# A nanobody against a clostridial ArsR-family regulator

Our target was a transcriptional regulator of the ArsR family from Clostridia, and the sequence may cover just one domain of it.

Target sequence: MITMNHIETIKALGDNTRFKIIELLISHDYCVGALANNLGLTKAAVSQHLKVLRQAGIVWGEKRGYFTHYTVNKEVLKELSELFFELHKQSRVENTTCNKGCHNK

The site combined helical residues, including H6, R54 to A56 and E79, with a strand running from V59 to K63 and neighboring strand and loop residues. The binder was a nanobody of 123 residues, numbered here sequentially along the chain rather than by an antibody scheme.

Starting design: QVQLQESGGGLVQAGGSLRLSCAASGRLSGFFYVGWFRQAPGKEREFVTAISHNGDTINYADSVKGRFTISRDNAKNTAYLQMNSLKPEDTAVYYCAGSNEKDSELEEAYEYWGQGTQVTVSS

This is the structural model for those sequences.
Amino acid sequence: MITMNHIETIKALGDNTRFKIIELLISHDYCVGALANNLGLTKAAVSQHLKVLRQAGIVWGEKRGYFTHYTVNKEVLKELSELFFELHKQSRVENTTCNKGCHNK
Amino acid sequence: QVQLQESGGGLVQAGGSLRLSCAASGRLSGFFYVGWFRQAPGKEREFVTAISHNGDTINYADSVKGRFTISRDNAKNTAYLQMNSLKPEDTAVYYCAGSNEKDSELEEAYEYWGQGTQVTVSS
Repeated sequence: MITMNHIETIKALGDNTRFKIIELLISHDYCVGALANNLGLTKAAVSQHLKVLRQAGIVWGEKRGYFTHYTVNKEVLKELSELFFELHKQSRVENTTCNKGCHNK
Repeated sequence: QVQLQESGGGLVQAGGSLRLSCAASGRLSGFFYVGWFRQAPGKEREFVTAISHNGDTINYADSVKGRFTISRDNAKNTAYLQMNSLKPEDTAVYYCAGSNEKDSELEEAYEYWGQGTQVTVSS
């Protein structure tokens, strides 16, 4: 069952650029500048995408001196995989009342 | 957007106990730290305690060590503060806060705040 919290996370990930940012941050210790170069974007644009991801709890910020580094919150990814797996497993509920509604003529 | 709501505050006699709850409307697991801050009348808000996302790091202010215990239950989207051996000096508004930053004691690292719950410890 999907909660409102999962929907916000799915919305944040449902962007081509933000998903690429996640893939890069899982594989590399990139700063904002390196992300911008890799994606062909400005630092400002990448920073806005990172803000969306951070506010959704998908990445965490860490100050390393005067730079901020970002790490992916793998617990959120695990929770989403479990959610999708549970949806995959669910069987239909017996539902003769709803079938009557669907067959109105 | 995650919203935080504290509950469990009230009036208690010195030496007593109270358990505060912090309910998140969204995913508590999204926060690296969940923490508690408090503000006594006429004083600045101060750090009380924080717990990391997996519970491996827990920090307590010296004034509460051994008396207070923080916990979080990400599955229930709730964090708790168990306060034992309460003193009149613990009287304050207690705030639950969440941070997507790995800095646990800096108030500035916490972007998400509850409205606070009053704890009053009578002598």

Every structure and binding effect you will meet was computed, and none was measured. Each variant carried one substitution and was compared with the template, meaning the best design up to that point.

## The CDR1 loop

Let's begin with R27I. Carrying it, the binder was predicted to be impaired in binding relative to the template. This CDR1 arginine had rested against the target's N5, H6 and V76, hydrogen-bonded to H6 and T9, and formed a salt bridge with E79. The variant could not be placed reliably, so we have no new contacts to read, but an isoleucine side chain offers neither charge nor hydrogen bonds, which probably mattered.

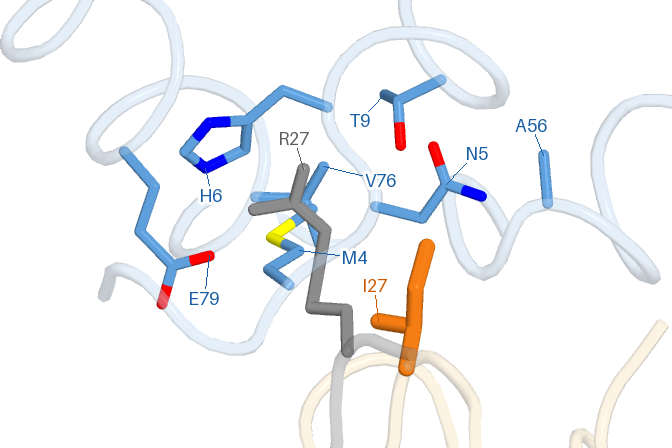
R27I near target N5, H6, T9 and E79, with the old side chain in gray, the new one in orange and target residues in blue. Each close-up shows one of several predicted models, with close polar atoms joined by dashes; the discussion ignores those that don't recur across predictions.

Given F31N, further along the loop, the binder was expected to bind worse. Its phenylalanine had only grazed the target's W60, yet with a small polar amide there, the binding arrangement became uncertain. So faint a contact hardly explains the loss.

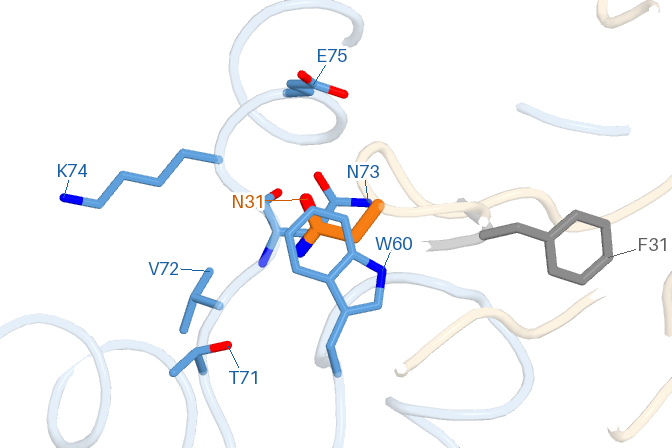
F31N, laid onto the earlier design's pose, near target W60 and T71 to E75.

Modeling suggested that, upon F31W, the binder lost affinity. Again no dependable pose emerged, although the side chain remained aromatic. Since both a smaller and a larger residue did worse, my inference is that phenylalanine's particular shape helped support the loop.

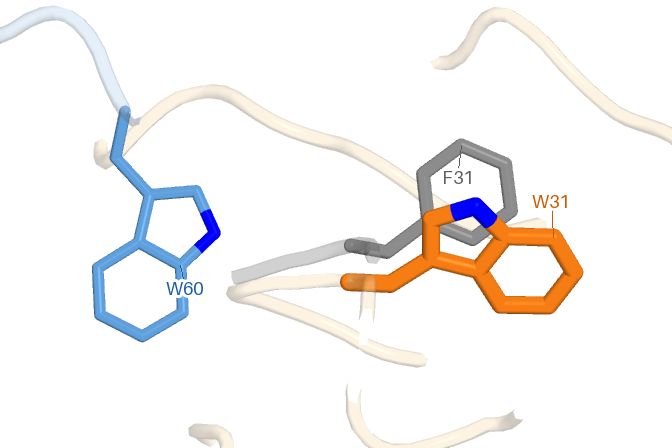
F31W beside target W60.

With S29R, predicted binding was impaired. The binder's serine had hydrogen-bonded to the target's E79 and, through its backbone, to N73. You might expect arginine to suit a nearby glutamate, but the model found no convincing placement. Perhaps the long side chain could not fit where a short hydroxyl had.

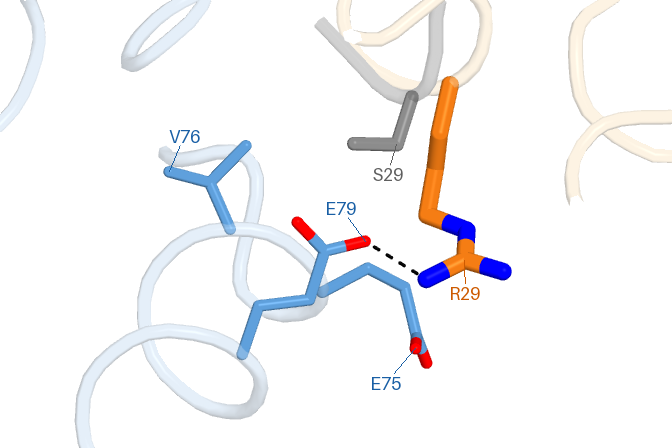
S29R near target E75, V76 and E79.

## CDR3 and the rim of the interface

Now to CDR3. Given Y112N, the binder was expected to bind much as before. The tyrosine had hydrogen-bonded to the backbone of the target's Q55, whereas the shorter asparagine made no lasting contact. The bond from binder R27 to target H6 also disappeared. Apparently neither was essential.

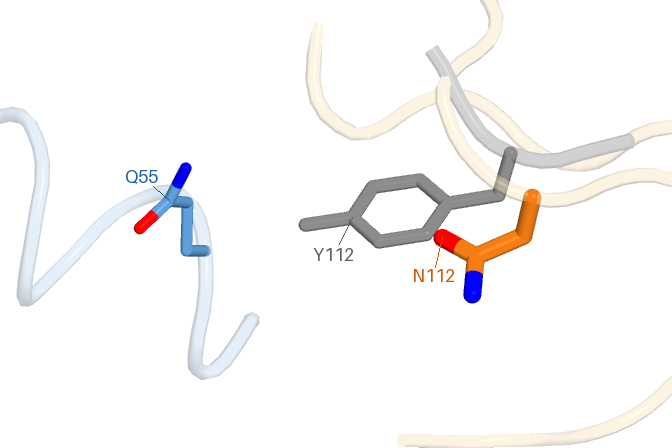
Y112N beside target Q55.

Upon S104A, also in CDR3, the binder retained its modeled affinity. Neither serine nor alanine engaged the target consistently, so removing the hydroxyl had no evident cost.

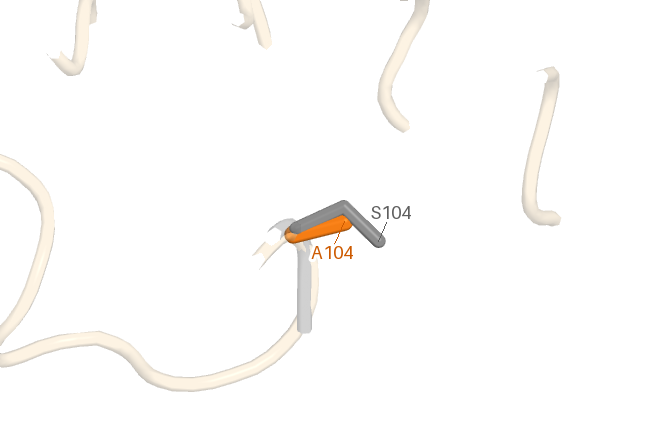
S104A, with no target residue close enough to be drawn.

Carrying G26L, at the edge of CDR1, the binder was essentially unchanged in predicted binding. Glycine had brushed the target's N5, and leucine packed against it. Notice that a new contact need not help: a hydrocarbon against a polar amide probably offered little.

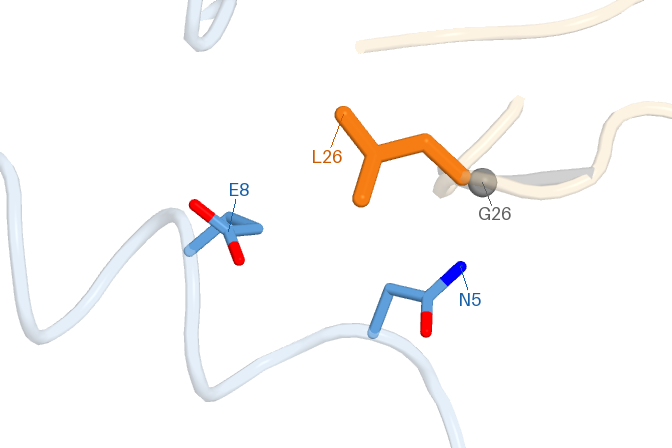
G26L near target N5 and E8.

Back in CDR3, a binder given Y112W was expected to bind no differently. Tryptophan lay against the target's Q55, replacing the tyrosine's hydrogen bond to that residue's backbone. Together with the asparagine result, this suggested a permissive position.

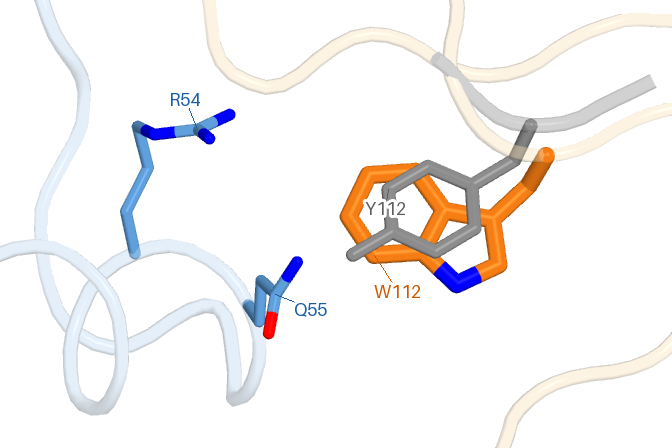
Y112W near target R54 and Q55.

## CDR3 along the target's strand

Modeling suggested that, upon E101S, the binder kept about the same affinity. The glutamate had packed against the target's G61, which serine scarcely reached. Meanwhile, binder K102 gained packing on target W60, and binder D103 a hydrogen bond to the backbone of target K63. Those adjustments may have offset the reduced contact.

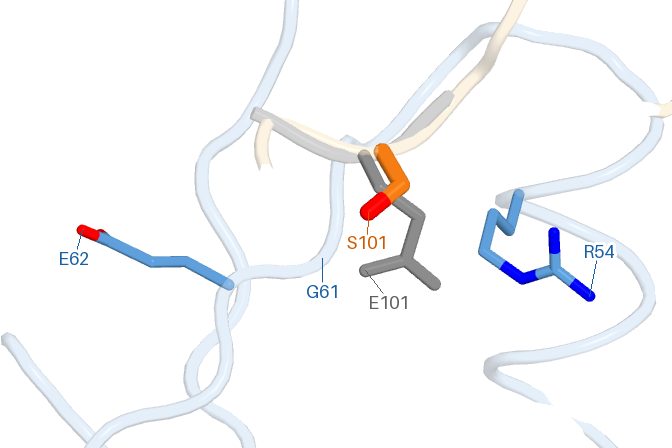
E101S near target R54, G61 and E62.

With E101L, predicted binding was likewise unchanged. Leucine sat against the target's G61 just as glutamate had. The negative charge therefore seemed dispensable, and a medium-sized hydrophobic side chain brought no advantage. The template was still the starting design.

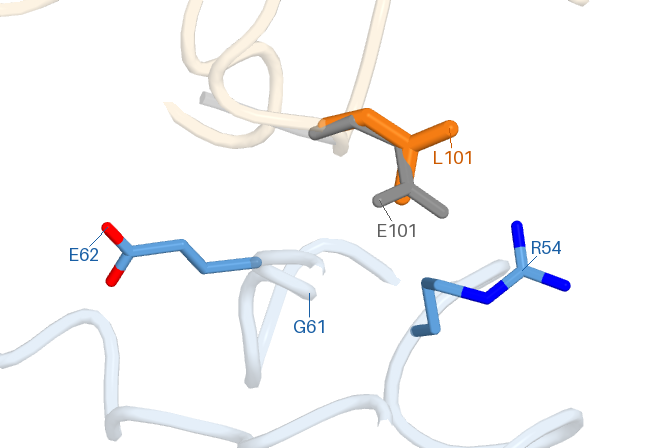
E101L near target R54, G61 and E62.

## CDR1 between helix and strand

Given G30R, the binder was expected to bind better. Its glycine had contributed only a backbone hydrogen bond to the target's W60. Arginine kept that bond, formed a salt bridge with target E8, hydrogen-bonded to the backbone of Q55 and packed on A56. Elsewhere, binder R27 lost its bond to target H6, and binder N100 its packing on target R54.

Why the net gain? Plausibly there was unused room here, and arginine could fill it while bringing its charged tip to an acid and a backbone carbonyl. G30R was carried forward into the template.

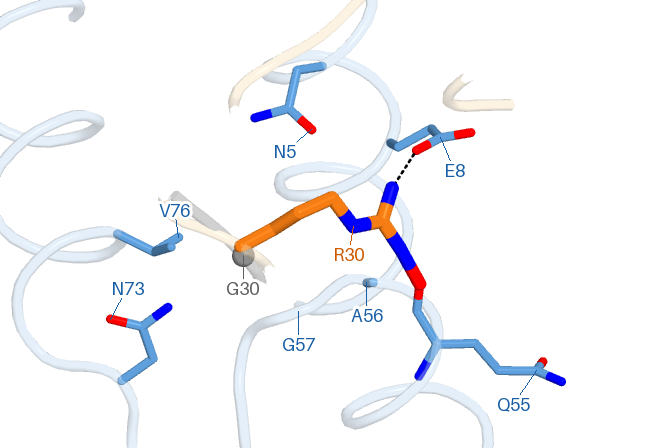
G30R near target E8, Q55, A56 and G57.

## CDR3 around the target's R54

Modeling suggested that, upon E111K, the binder lost a great deal of affinity. This glutamate had formed a salt bridge with the target's R54, and the lysine variant had no trustworthy pose. The natural reading is that reversing the charge turned attraction into repulsion.

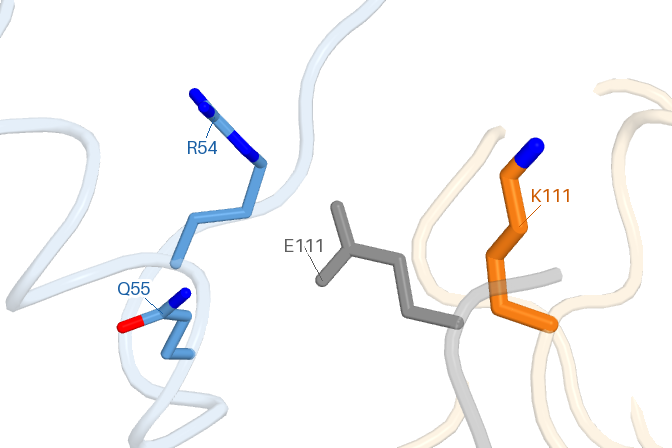
E111K near target R54 and Q55.

Carrying E101W, the binder was greatly improved in predicted binding. In the template with G30R, the glutamate had packed on the target's G61 and also formed a salt bridge with R54. Tryptophan gave up that bridge but spread across target R54, G61, K63 and T68. In addition, binder R30 gained packing on target G57 and binder N100 recovered its packing on target R54, while binder R27 lost its packing on target N5.

Glycine leaves a flat opening on a strand, and the stems of arginine and lysine make good partners for an aromatic ring. Serine and leucine had made no difference here, though on the earlier template, so I infer that the broad ring mattered more than hydrophobicity alone. E101W joined G30R in the template.

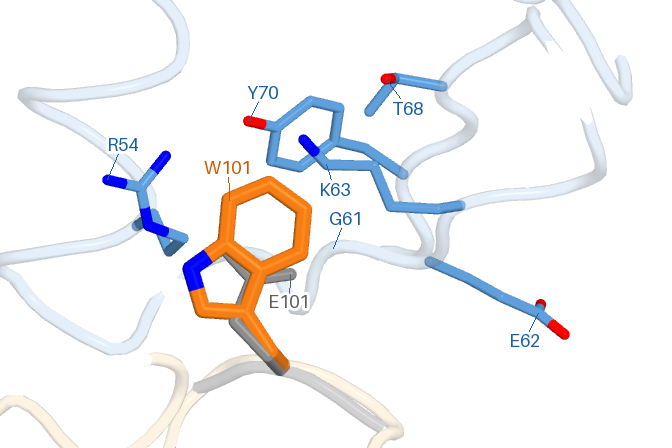
E101W near target R54, G61, K63 and T68.

Given N100W, one position away, the binder was expected to bind far worse. The asparagine had hydrogen-bonded to the backbone of the target's R54, packed on R54 and W60, and paired backbone to backbone with G61. Tryptophan kept the pairing and lay against R54 and Q55, but lost the bond to R54 and the contact with W60. The bonds from binder S29 to target E79 and from binder Y112 to target Q55 went too. The bulky ring probably disturbed a close fit that suited a compact amide.

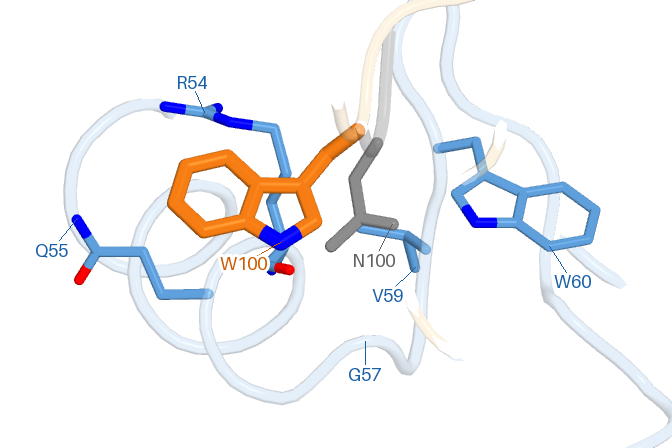
N100W near target R54, Q55 and W60.

Upon E111L, the binder lost modeled affinity. The salt bridge to the target's R54 vanished, and leucine made no persistent contact in its place. This loss was smaller than with lysine, consistent with removing an attraction without adding a repulsion.

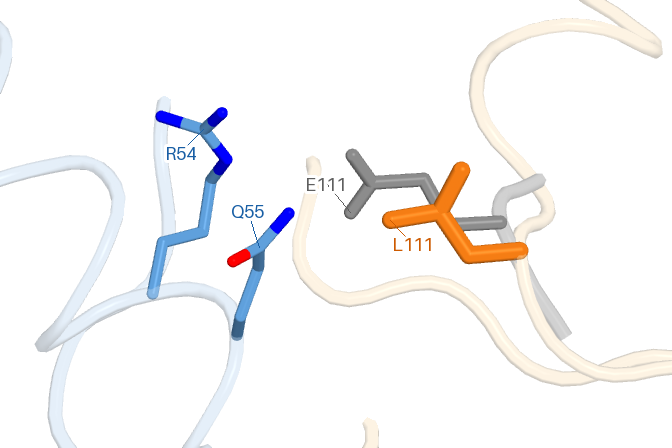
E111L near target R54 and Q55.

With E107I, predicted binding was about the same as the template's. Neither side chain at this CDR3 position stayed in touch with the target, so this acid, unlike the binder's E111, seemed expendable.

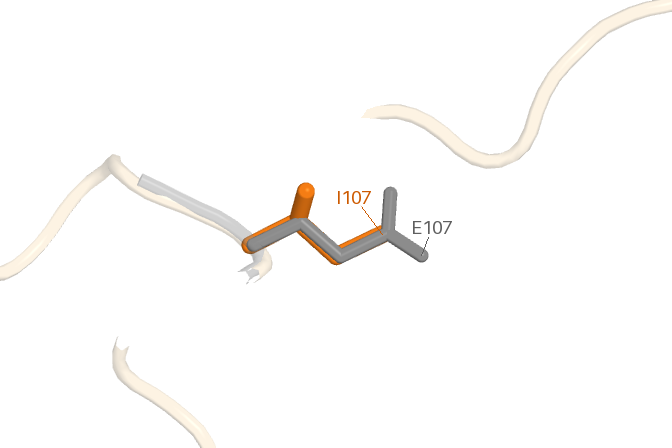
E107I, with no target residue close enough to be drawn.

## The interface as a whole

The best design carried G30R and E101W. It was predicted to bind far better than the starting design, although its modeled interface was only moderately confident.

Final design: QVQLQESGGGLVQAGGSLRLSCAASGRLSRFFYVGWFRQAPGKEREFVTAISHNGDTINYADSVKGRFTISRDNAKNTAYLQMNSLKPEDTAVYYCAGSNWKDSELEEAYEYWGQGTQVTVSS

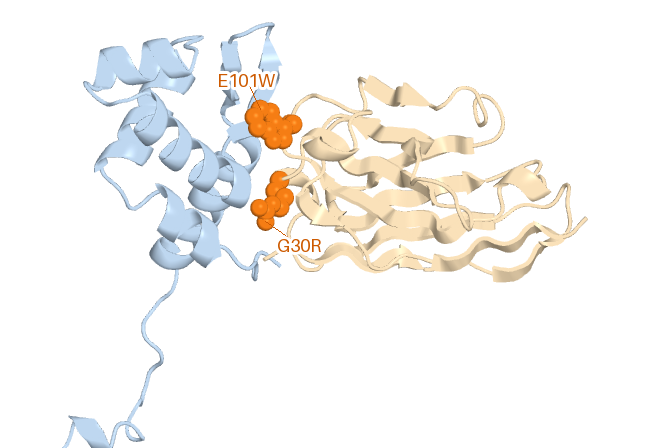
The whole final complex, with the target in pale blue, the binder in pale orange and the side chains that differ from the start as orange spheres.

So what does this target want? In CDR3, the predictions favored a broad aromatic at binder position 101 over the target's G61, a compact amide at 100 and an acid at 111 facing target R54. Binder N100 and K102 also paired their backbones with target G61.

In CDR1, they favored arginine at 27 and a small hydroxyl at 29, both meeting the target's E79, and phenylalanine at 31. They also favored arginine at 30, reaching target Q55 to G57, though its bridge to E8 was absent from the final model. Binder F32 and CDR2's H53 packed on target W60 but were never varied.

Binder positions 26, 104, 107 and 112 tolerated the substitutions tried without predicted gain. Above all, the predictions argued against crowding positions 29 and 100, replacing F31, and removing the charge at 27 or 111, with a positive charge opposite the target's R54 especially disfavored.